# Fitting a helical minibinder to a gammaproteobacterial toxin

The target is a toxin from Gammaproteobacteria, or possibly one domain of it.

Target sequence: MQKKMSDRMHKIVIRPAAKKDIKKIWLYTYKYWGEQQADNYTNSLGEAINAIPVNPKIGSSIEHIRKGYRLYHFTHHFVIYRITSTTIDIVRVLGESMAIKRHL

Starting minibinder, 81 residues: MLEDVEKAIKLMKRRLKKAKSEKEAKELQLIVNALLIIRGQWDEFSQEDREKIVSLLKKGDPASAMAAGDKGVEKLLDAAD

Co-folded model of the target and the binder:
């Protein structure tokens, strides 16, 4: 990949609600599997999010819910994001299971 | 109830495995993803939305249940704005 193409990639913007979602994921993972696993998983999630600008259409369109929104399934979470002309806005990171809520 | 959502997820995943065309697989994958989000966000849905979703699943209409859950997801996105 040439440096010139990386200069055109969309910038990641993480909305406050998504930051809260990621923090809750870390806390849940820490509770059940400890600090190292919580760090490993949330680092992997961060890498997946940071890779979205390389392939902005990796997620499925959820146009019927909200125009311009996409849904990307990473492991145990769905990343809901929006593509603007200059950014990839990370709107929410939603779990596929209530395991967090049953244990909290 | 939530058990009905779990049963629907298992059924839709089995149908997805047996899908005979790319079109069918894509449709079933959308339903599976919606049901997974419904399961994950169950406590965030209103009681009215939960009852509608379960009623539609019990009637064997997972596509309509997905549409009901999608309205709940839209509310979650509105709160993020």
């Amino acid at each position: 990949m040439q440096k010139k193409m990386s200069d055109r990639m969309h910038k990641i913007v993480i909305r406050p609600a998504a930051k809260k979602d990621i923090k809750k994921i870390w806390l849940y993972t820490y509770k059940y599997w400890g600090e190292q696993q919580a760090d490993n998983y949330t680092n992997s999630l961060g890498e997946a999010i940071n890779a979205i600008p390389v392939n902005p259409k990796i997620g499925s369109s959820i146009e019927h819910i909200r125009k311009g929104y996409r849904l990307y399934h990473f492991t145990h979470h769905f990343v809901i994001y929006r593509i603007t002309s200059t950014t990839i806005d990370i709107v929410r990171v939603l779990g596929e299971s209530m395991a967090i809520k049953r244990h909290l | 109830m939530l058990e009905d959502v779990e049963k629907a997820i298992k059924l839709m995943k089995r149908r997805l495995k047996k899908a005979k065309s790319e079109k069918e697989a894509k449709e079933l994958q959308l339903i599976v993803n919606a049901l997974l989000i419904i399961r994950g966000q169950w406590d965030e849905f209103s009681q009215e939305d939960r009852e509608k979703i379960v009623s539609l699943l019990k009637k064997g209409d997972p596509a309509s249940a997905m549409a009901a859950g999608d309205k709940g997801v839209e509310k979650l996105l509105d709160a993020a704005d």

All structures and binding outcomes here come from computation, not experiment.

The binder rests on the toxin through two helices. On helix 2, Asn33, Leu36 and Ile37 pack against target Phe78, while Arg39 and Gln41 hydrogen-bond to the backbone of target Glu96 and Gly95, respectively. On helix 4, Asp70, Val73 and Gln74's starting counterpart, Glu74, surround target Ile65. Further along, Leu77 lies against target Arg66, Tyr69 and Ile80, and Asp78 forms a salt bridge with that arginine.

Each round makes several mutations in the binder and is compared with the parent, the best design so far.

## Round 1: tryptophan in place of Asn33, lysine in place of Leu36, tyrosine in place of Ile37

Predicted affinity falls sharply, and no reliable pose emerges. All three original residues lie against target Phe78. Two bulky rings and a new charge may overcrowd this hydrophobic patch, though their effects cannot be separated.

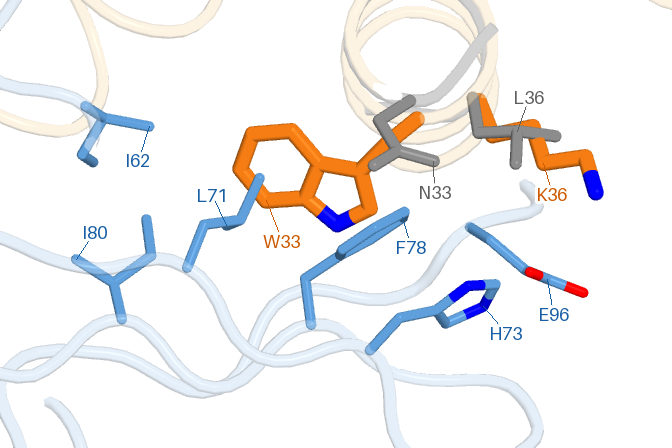
Trp33 and Lys36 overlaid on the parent's pose near target Phe78 and Glu96, with old side chains gray, new ones orange and target residues blue. Throughout, dashed lines are the polar contacts of just the one model drawn; the discussion ignores those that don't recur across predictions.

## Round 2: arginine in place of Gln29, isoleucine in place of Val32, lysine in place of Met66

Computed binding goes up, and this variant becomes the parent. Positions 29 and 32, on helix 2, make no lasting contact before or after, and Lys66, on helix 4, only grazes target His64. Ile37 picks up target Leu94, but Gln41 loses its hydrogen bond. The contacts do not clearly explain the gain.

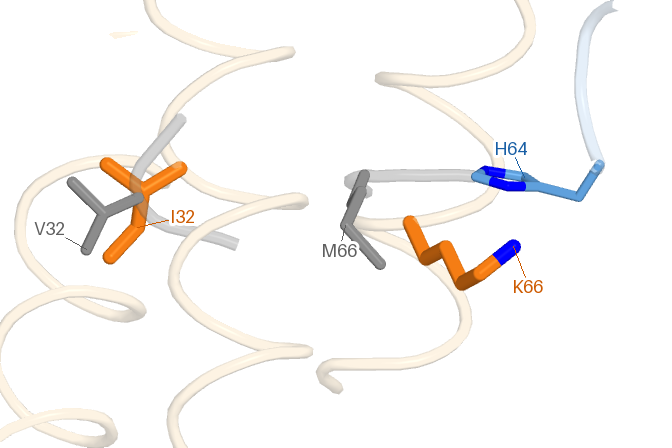
Lys66 and Ile32, shown with target His64.

## Round 3: glutamine in place of Leu2, valine in place of Gln41, aspartate in place of Val73

Predicted affinity drops steeply, leaving no trustworthy pose. In the parent, these positions touch target Arg102, Leu94 and Ile65, respectively. Aspartate is a plausible culprit, since pressing a carboxylate against isoleucine strips away water without supplying a polar partner.

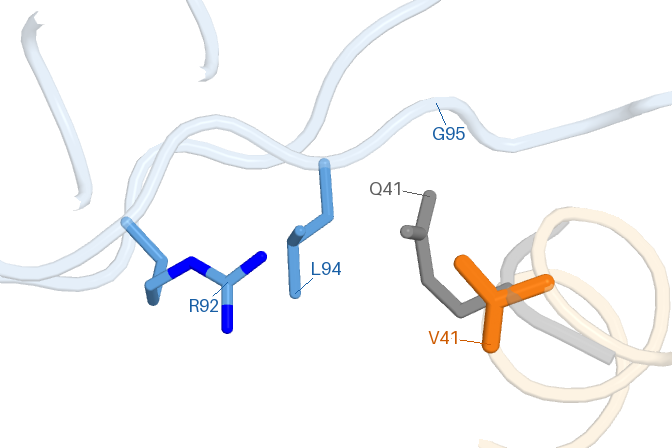
Val41 overlaid on the parent's pose beside target Arg92, Leu94 and Gly95.

## Round 4: leucine in place of Ala34, lysine in place of Leu36, glutamine in place of Glu74

Predicted affinity rises, and all three mutations are kept. Leu34 brushes target Ile62, Ile65 and Leu71, which alanine did not steadily reach. Lys36 retains leucine's contacts with target Phe78 and Glu96, so lysine itself is tolerated here despite round 1. Gln74 stays on target Ile65. Elsewhere, Lys66 now hydrogen-bonds to target His64 and Asp43 meets target Met98, although Ile37 lets go of target Leu94.

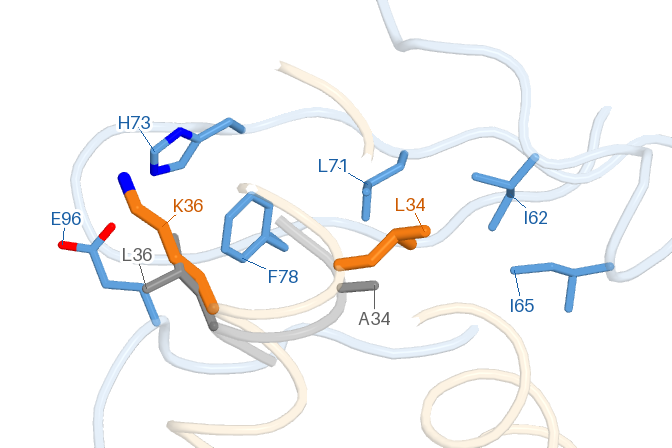
Lys36 and Leu34 with target Ile62, Ile65, Leu71, Phe78 and Glu96.

## Round 5: glycine in place of Lys36, glutamate in place of Leu77, glutamate in place of Ala80

Computed binding goes far down, and the pose becomes uncertain. Glycine removes a side chain from target Phe78 and can weaken a helix. The glutamates land near target Arg66 and Arg92, but position 77 also faces target Tyr69 and Ile80, which probably suit a charge poorly.

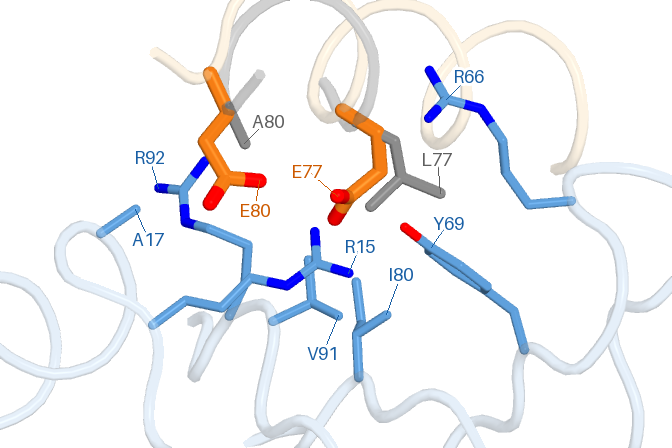
Glu77 and Glu80 among target Arg66, Tyr69, Ile80 and Arg92.

## Round 6: phenylalanine in place of Leu30, glutamine in place of Leu34, glycine in place of Trp42

A large fall in predicted affinity follows, with no dependable pose. The original residues, all on helix 2, touch the target only lightly, so lost contacts explain little. Trading tryptophan for glycine could destabilize the binder itself.

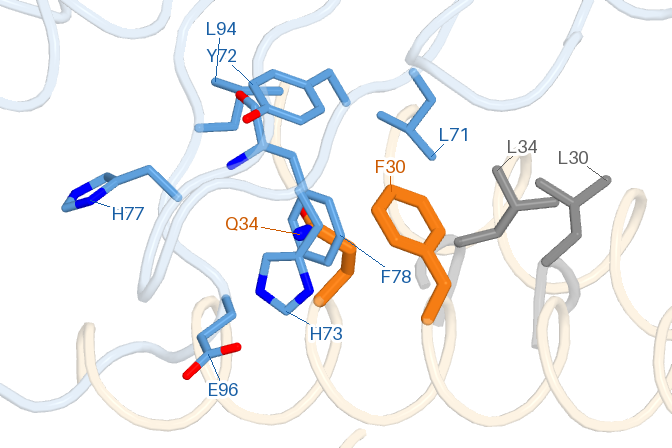
Phe30 and Gln34 overlaid on the parent's pose near target Leu71, His73 and Phe78.

## Round 7: glutamate in place of Asp43, threonine in place of Val73, asparagine in place of Leu77

Predicted affinity falls a long way, and the binder docks differently. Position 43 leaves target Met98, position 73 leaves target Ile65, and Asn77 ends up skimming target Lys24 and Leu27. Making two hydrophobic residues polar probably loosens the hold of helix 4.

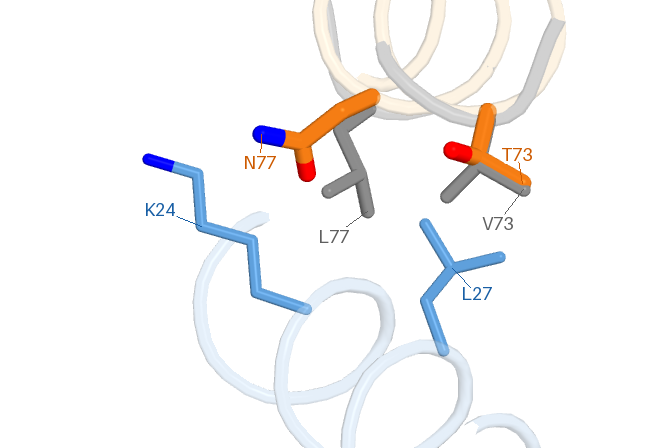
Asn77 and Thr73 with target Lys24 and Leu27, the parent overlaid on the variant's pose.

## Round 8: lysine in place of Ile37, methionine in place of Lys66, glutamate in place of Gln74

Computed binding drops heavily, and no pose is convincing. Met66 and Glu74 restore starting residues that allowed docking, so suspicion falls on Lys37. It puts a charge where isoleucine packs against target Leu71 and Phe78.

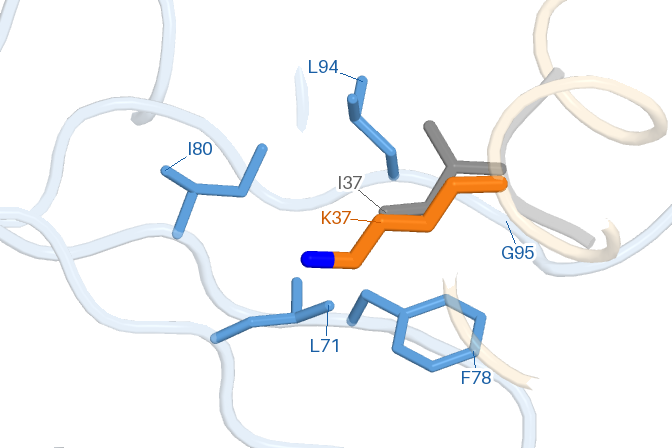
Lys37 overlaid on the parent's pose among target Leu71, Phe78, Ile80 and Leu94.

## Round 9: lysine in place of Arg39, glutamate in place of Asp70, methionine in place of Leu77

Although these substitutions are conservative, predicted affinity falls sharply. Lys39 loses the hydrogen bond to the backbone of target Glu96, and neither Glu70 nor Lys66 now bonds to target His64. Met77 keeps leucine's partners, and some contacts appear elsewhere. Those lost bonds may depend on precise side-chain length and shape.

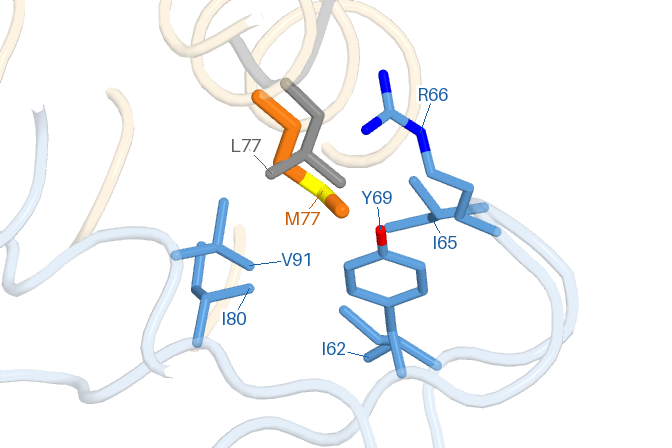
Met77 against target Arg66, Tyr69 and Ile80.

## Round 10: isoleucine in place of Leu30, alanine in place of Arg39, methionine in place of Lys66

Computed binding goes down. Ile30 brushes less of the target than leucine does. Ala39 and Met66 still pack on target Ser97 and His64, respectively, but cannot make their predecessors' side-chain hydrogen bonds. Extra packing by Leu34 and Ile37 apparently does not compensate.

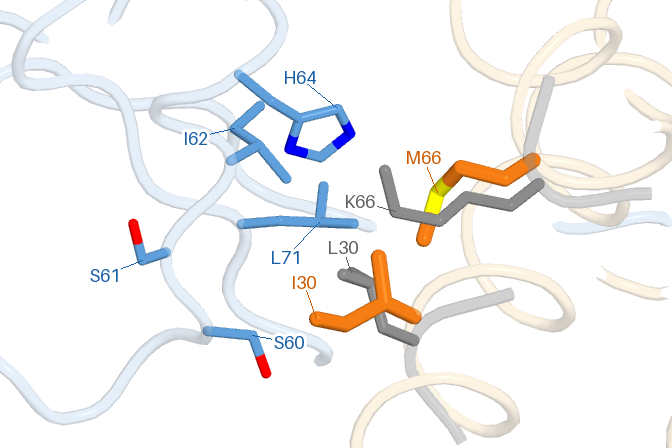
Ile30 and Met66 near target Ser61, Ile62 and His64.

## Round 11: phenylalanine in place of Leu34, glutamine in place of Arg39, leucine in place of Asp43

Predicted affinity is essentially unchanged, and the parent stays. Phe34 packs firmly on target Ile62, His64, Ile65 and Leu71, and Gln39 bonds to target Ser97 instead of Glu96. However, Leu43, Lys66 and Val73 lose their target contacts. Gains and losses seem to cancel.

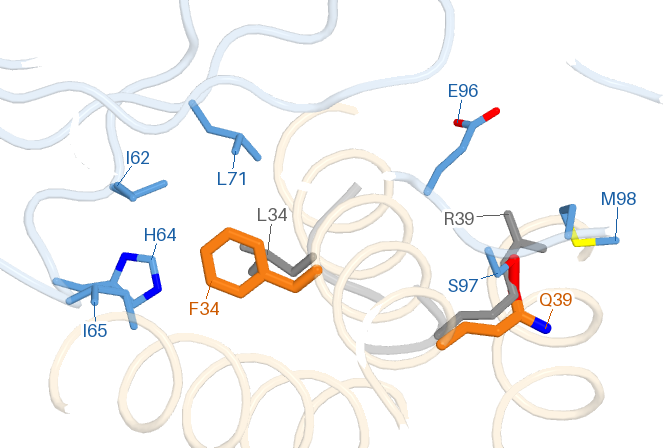
Phe34 and Gln39 with target Ile62, His64, Ile65, Leu71 and Ser97.

## Round 12: proline in place of Leu34, serine in place of Ile37, lysine in place of Leu77

Computed binding plunges, with no credible pose. Proline tends to disrupt a helix, serine offers little to target Leu71 and Phe78, and lysine brings positive charge toward target Arg66. Any of these could be responsible.

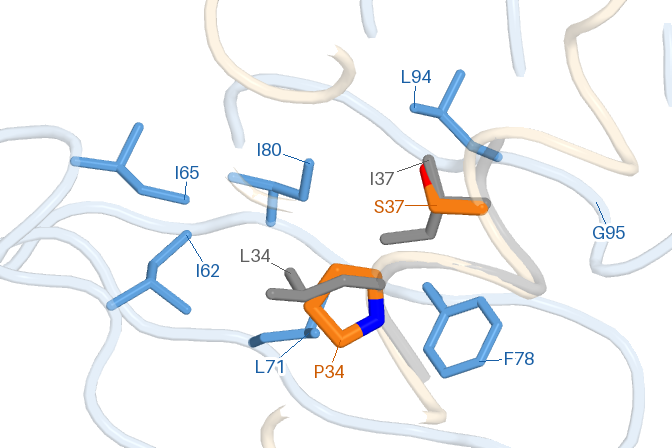
Ser37 and Pro34 overlaid on the parent's pose near target Ile65, Leu71 and Phe78.

## Round 13: histidine in place of Arg39, valine in place of Gln41, tryptophan in place of Asp43

Predicted affinity falls. His39 trades the bond to target Glu96 for one to Ser97, Trp43 leaves target Met98, and Leu77 slips off target Ile80. Val41 still packs on target Leu94, suggesting that it alone did not undo the pose in round 3.

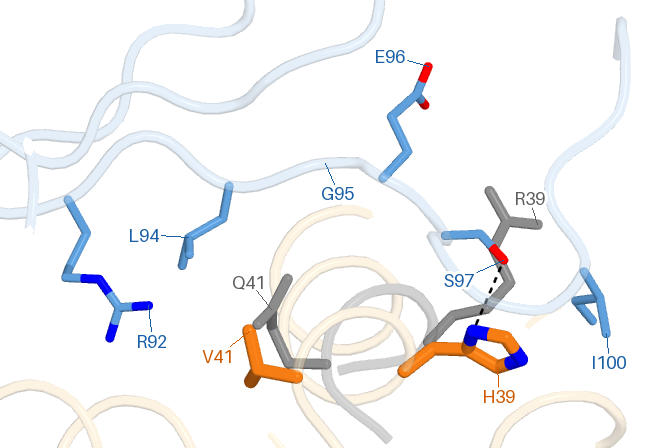
His39 and Val41 beside target Leu94, Glu96, Ser97 and Ile100.

## Round 14: phenylalanine in place of Leu34, leucine in place of Lys66, leucine in place of Val73

Here computed binding goes down. Phe34 packs as in round 11, and Leu73 stays on target Ile65, but Gln74 loses that contact. Leu66 cannot hydrogen-bond to target His64 and hardly reaches it. More hydrophobic bulk does not appear to make up for these losses.

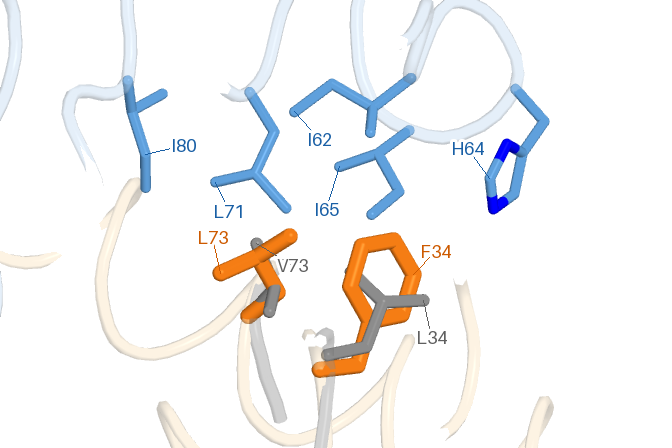
Phe34 and Leu73 around target Ile62, His64, Ile65 and Leu71.

## Round 15: isoleucine in place of Leu35, glutamate in place of Gln41, glutamate in place of Asp49

Predicted affinity rises, making this variant the parent. Glu41 keeps glutamine's packing on target Leu94, restores the hydrogen bond to the backbone of target Gly95 and adds a salt bridge with target Lys101. The backbones of Gly40 and Leu76 bond to target Lys101 and Arg92, respectively. Positions 35 and 49 make no steady target contact, so Glu41 is the likeliest contributor, though it is not tested alone.

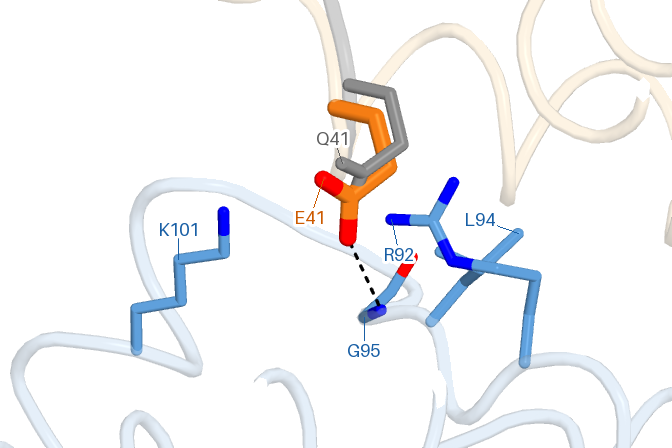
Glu41 with target Arg92, Leu94, Gly95 and Lys101.

## Round 16: asparagine in place of Gly40, tryptophan in place of Asp78, tyrosine in place of Ala80

Computed binding declines. Asn40 bonds to the backbone of target Gly95 rather than to Lys101, while Glu41 loses its own Gly95 bond. Trp78 reduces the salt bridge with target Arg66 to packing, and Tyr80 leaves target Arg92. A new salt bridge from Lys36 to target Glu96 seems insufficient compensation.

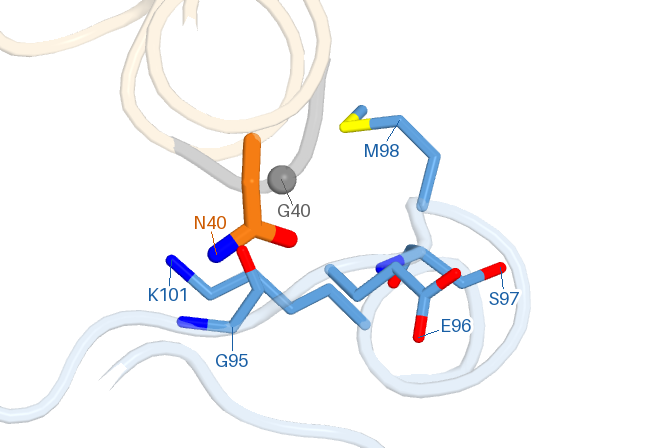
Asn40 near target Gly95, Glu96 and Lys101.

## Round 17: glutamine in place of Arg39, serine in place of Asp78, tyrosine in place of Ala80

Predicted affinity goes down. Gln39 loses the bond to target Glu96, and Ser78 offers target Arg66 a hydrogen bond without a countercharge. Tyr80 packs on target Ala17 and Arg92, and Lys36 again pairs with target Glu96, but both links to target Lys101 disappear. The weakened polar network probably outweighs these additions.

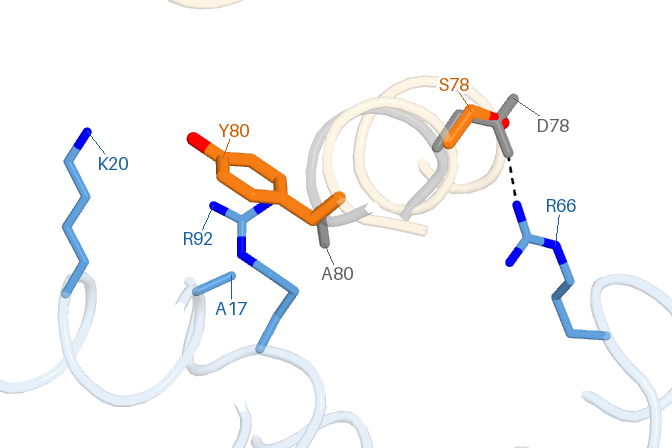
Tyr80 and Ser78 with target Ala17, Arg66 and Arg92.

## Round 18: phenylalanine in place of Leu30, glutamate in place of Gly40, valine in place of Leu77

Computed binding falls steeply. Phe30 packs on target Ser60, Ile62 and His64, the smaller Val77 keeps leucine's partners, and Glu41 and Glu44 gain salt bridges with target Arg92. Yet Glu40 now presses on target Gly95 and Glu96, and Arg39 and Glu41 lose their bonds to that backbone. A side chain at position 40 may crowd this stretch.

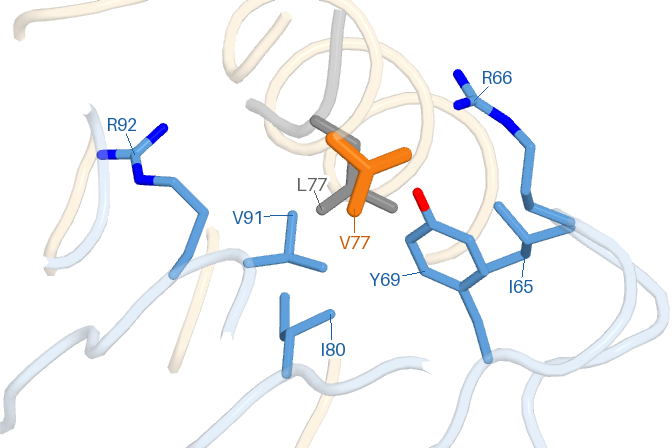
Val77 against target Arg66, Tyr69 and Ile80.

## What the target asks of a binder

The best design comes from round 15 and carries the mutations of rounds 2, 4 and 15. Its predicted affinity is far above the start's, and its interface is modelled with confidence.

Final sequence: MLEDVEKAIKLMKRRLKKAKSEKEAKELRLIINLIKIIRGEWDEFSQEEREKIVSLLKKGDPASAKAAGDKGVQKLLDAAD

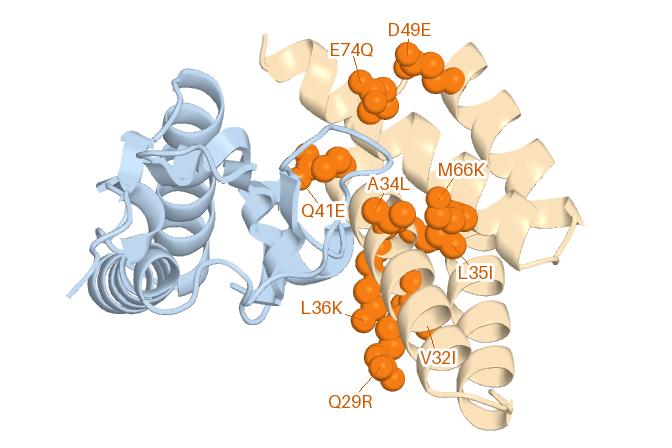
The final complex, with the target pale blue, the binder pale orange and side chains that differ from the start as orange spheres.

The predictions favor a hydrophobic center: binder Ile37 on target Leu71, Phe78 and Leu94, Val73 on target Ile65, and Leu77 on target Tyr69 and Ile80. Every variant altering one of these three fares worse, though always alongside other mutations. Position 34 accommodates leucine or phenylalanine, and position 36 leucine or lysine.

Around that center, they favor well-placed polar groups. Binder Arg39 and Glu41 hold the backbone of target Glu96 and Gly95, and Glu41 also pairs with target Lys101, with Gly40 leaving room alongside. Lys66 and Asp70 hydrogen-bond to target His64, while Asp78 and Asp81 complement target Arg66.

The models argue against polar or charged residues at binder positions 37, 73 and 77, new proline or glycine within helix 2, and extra bulk bought at the cost of hydrogen bonds or salt bridges.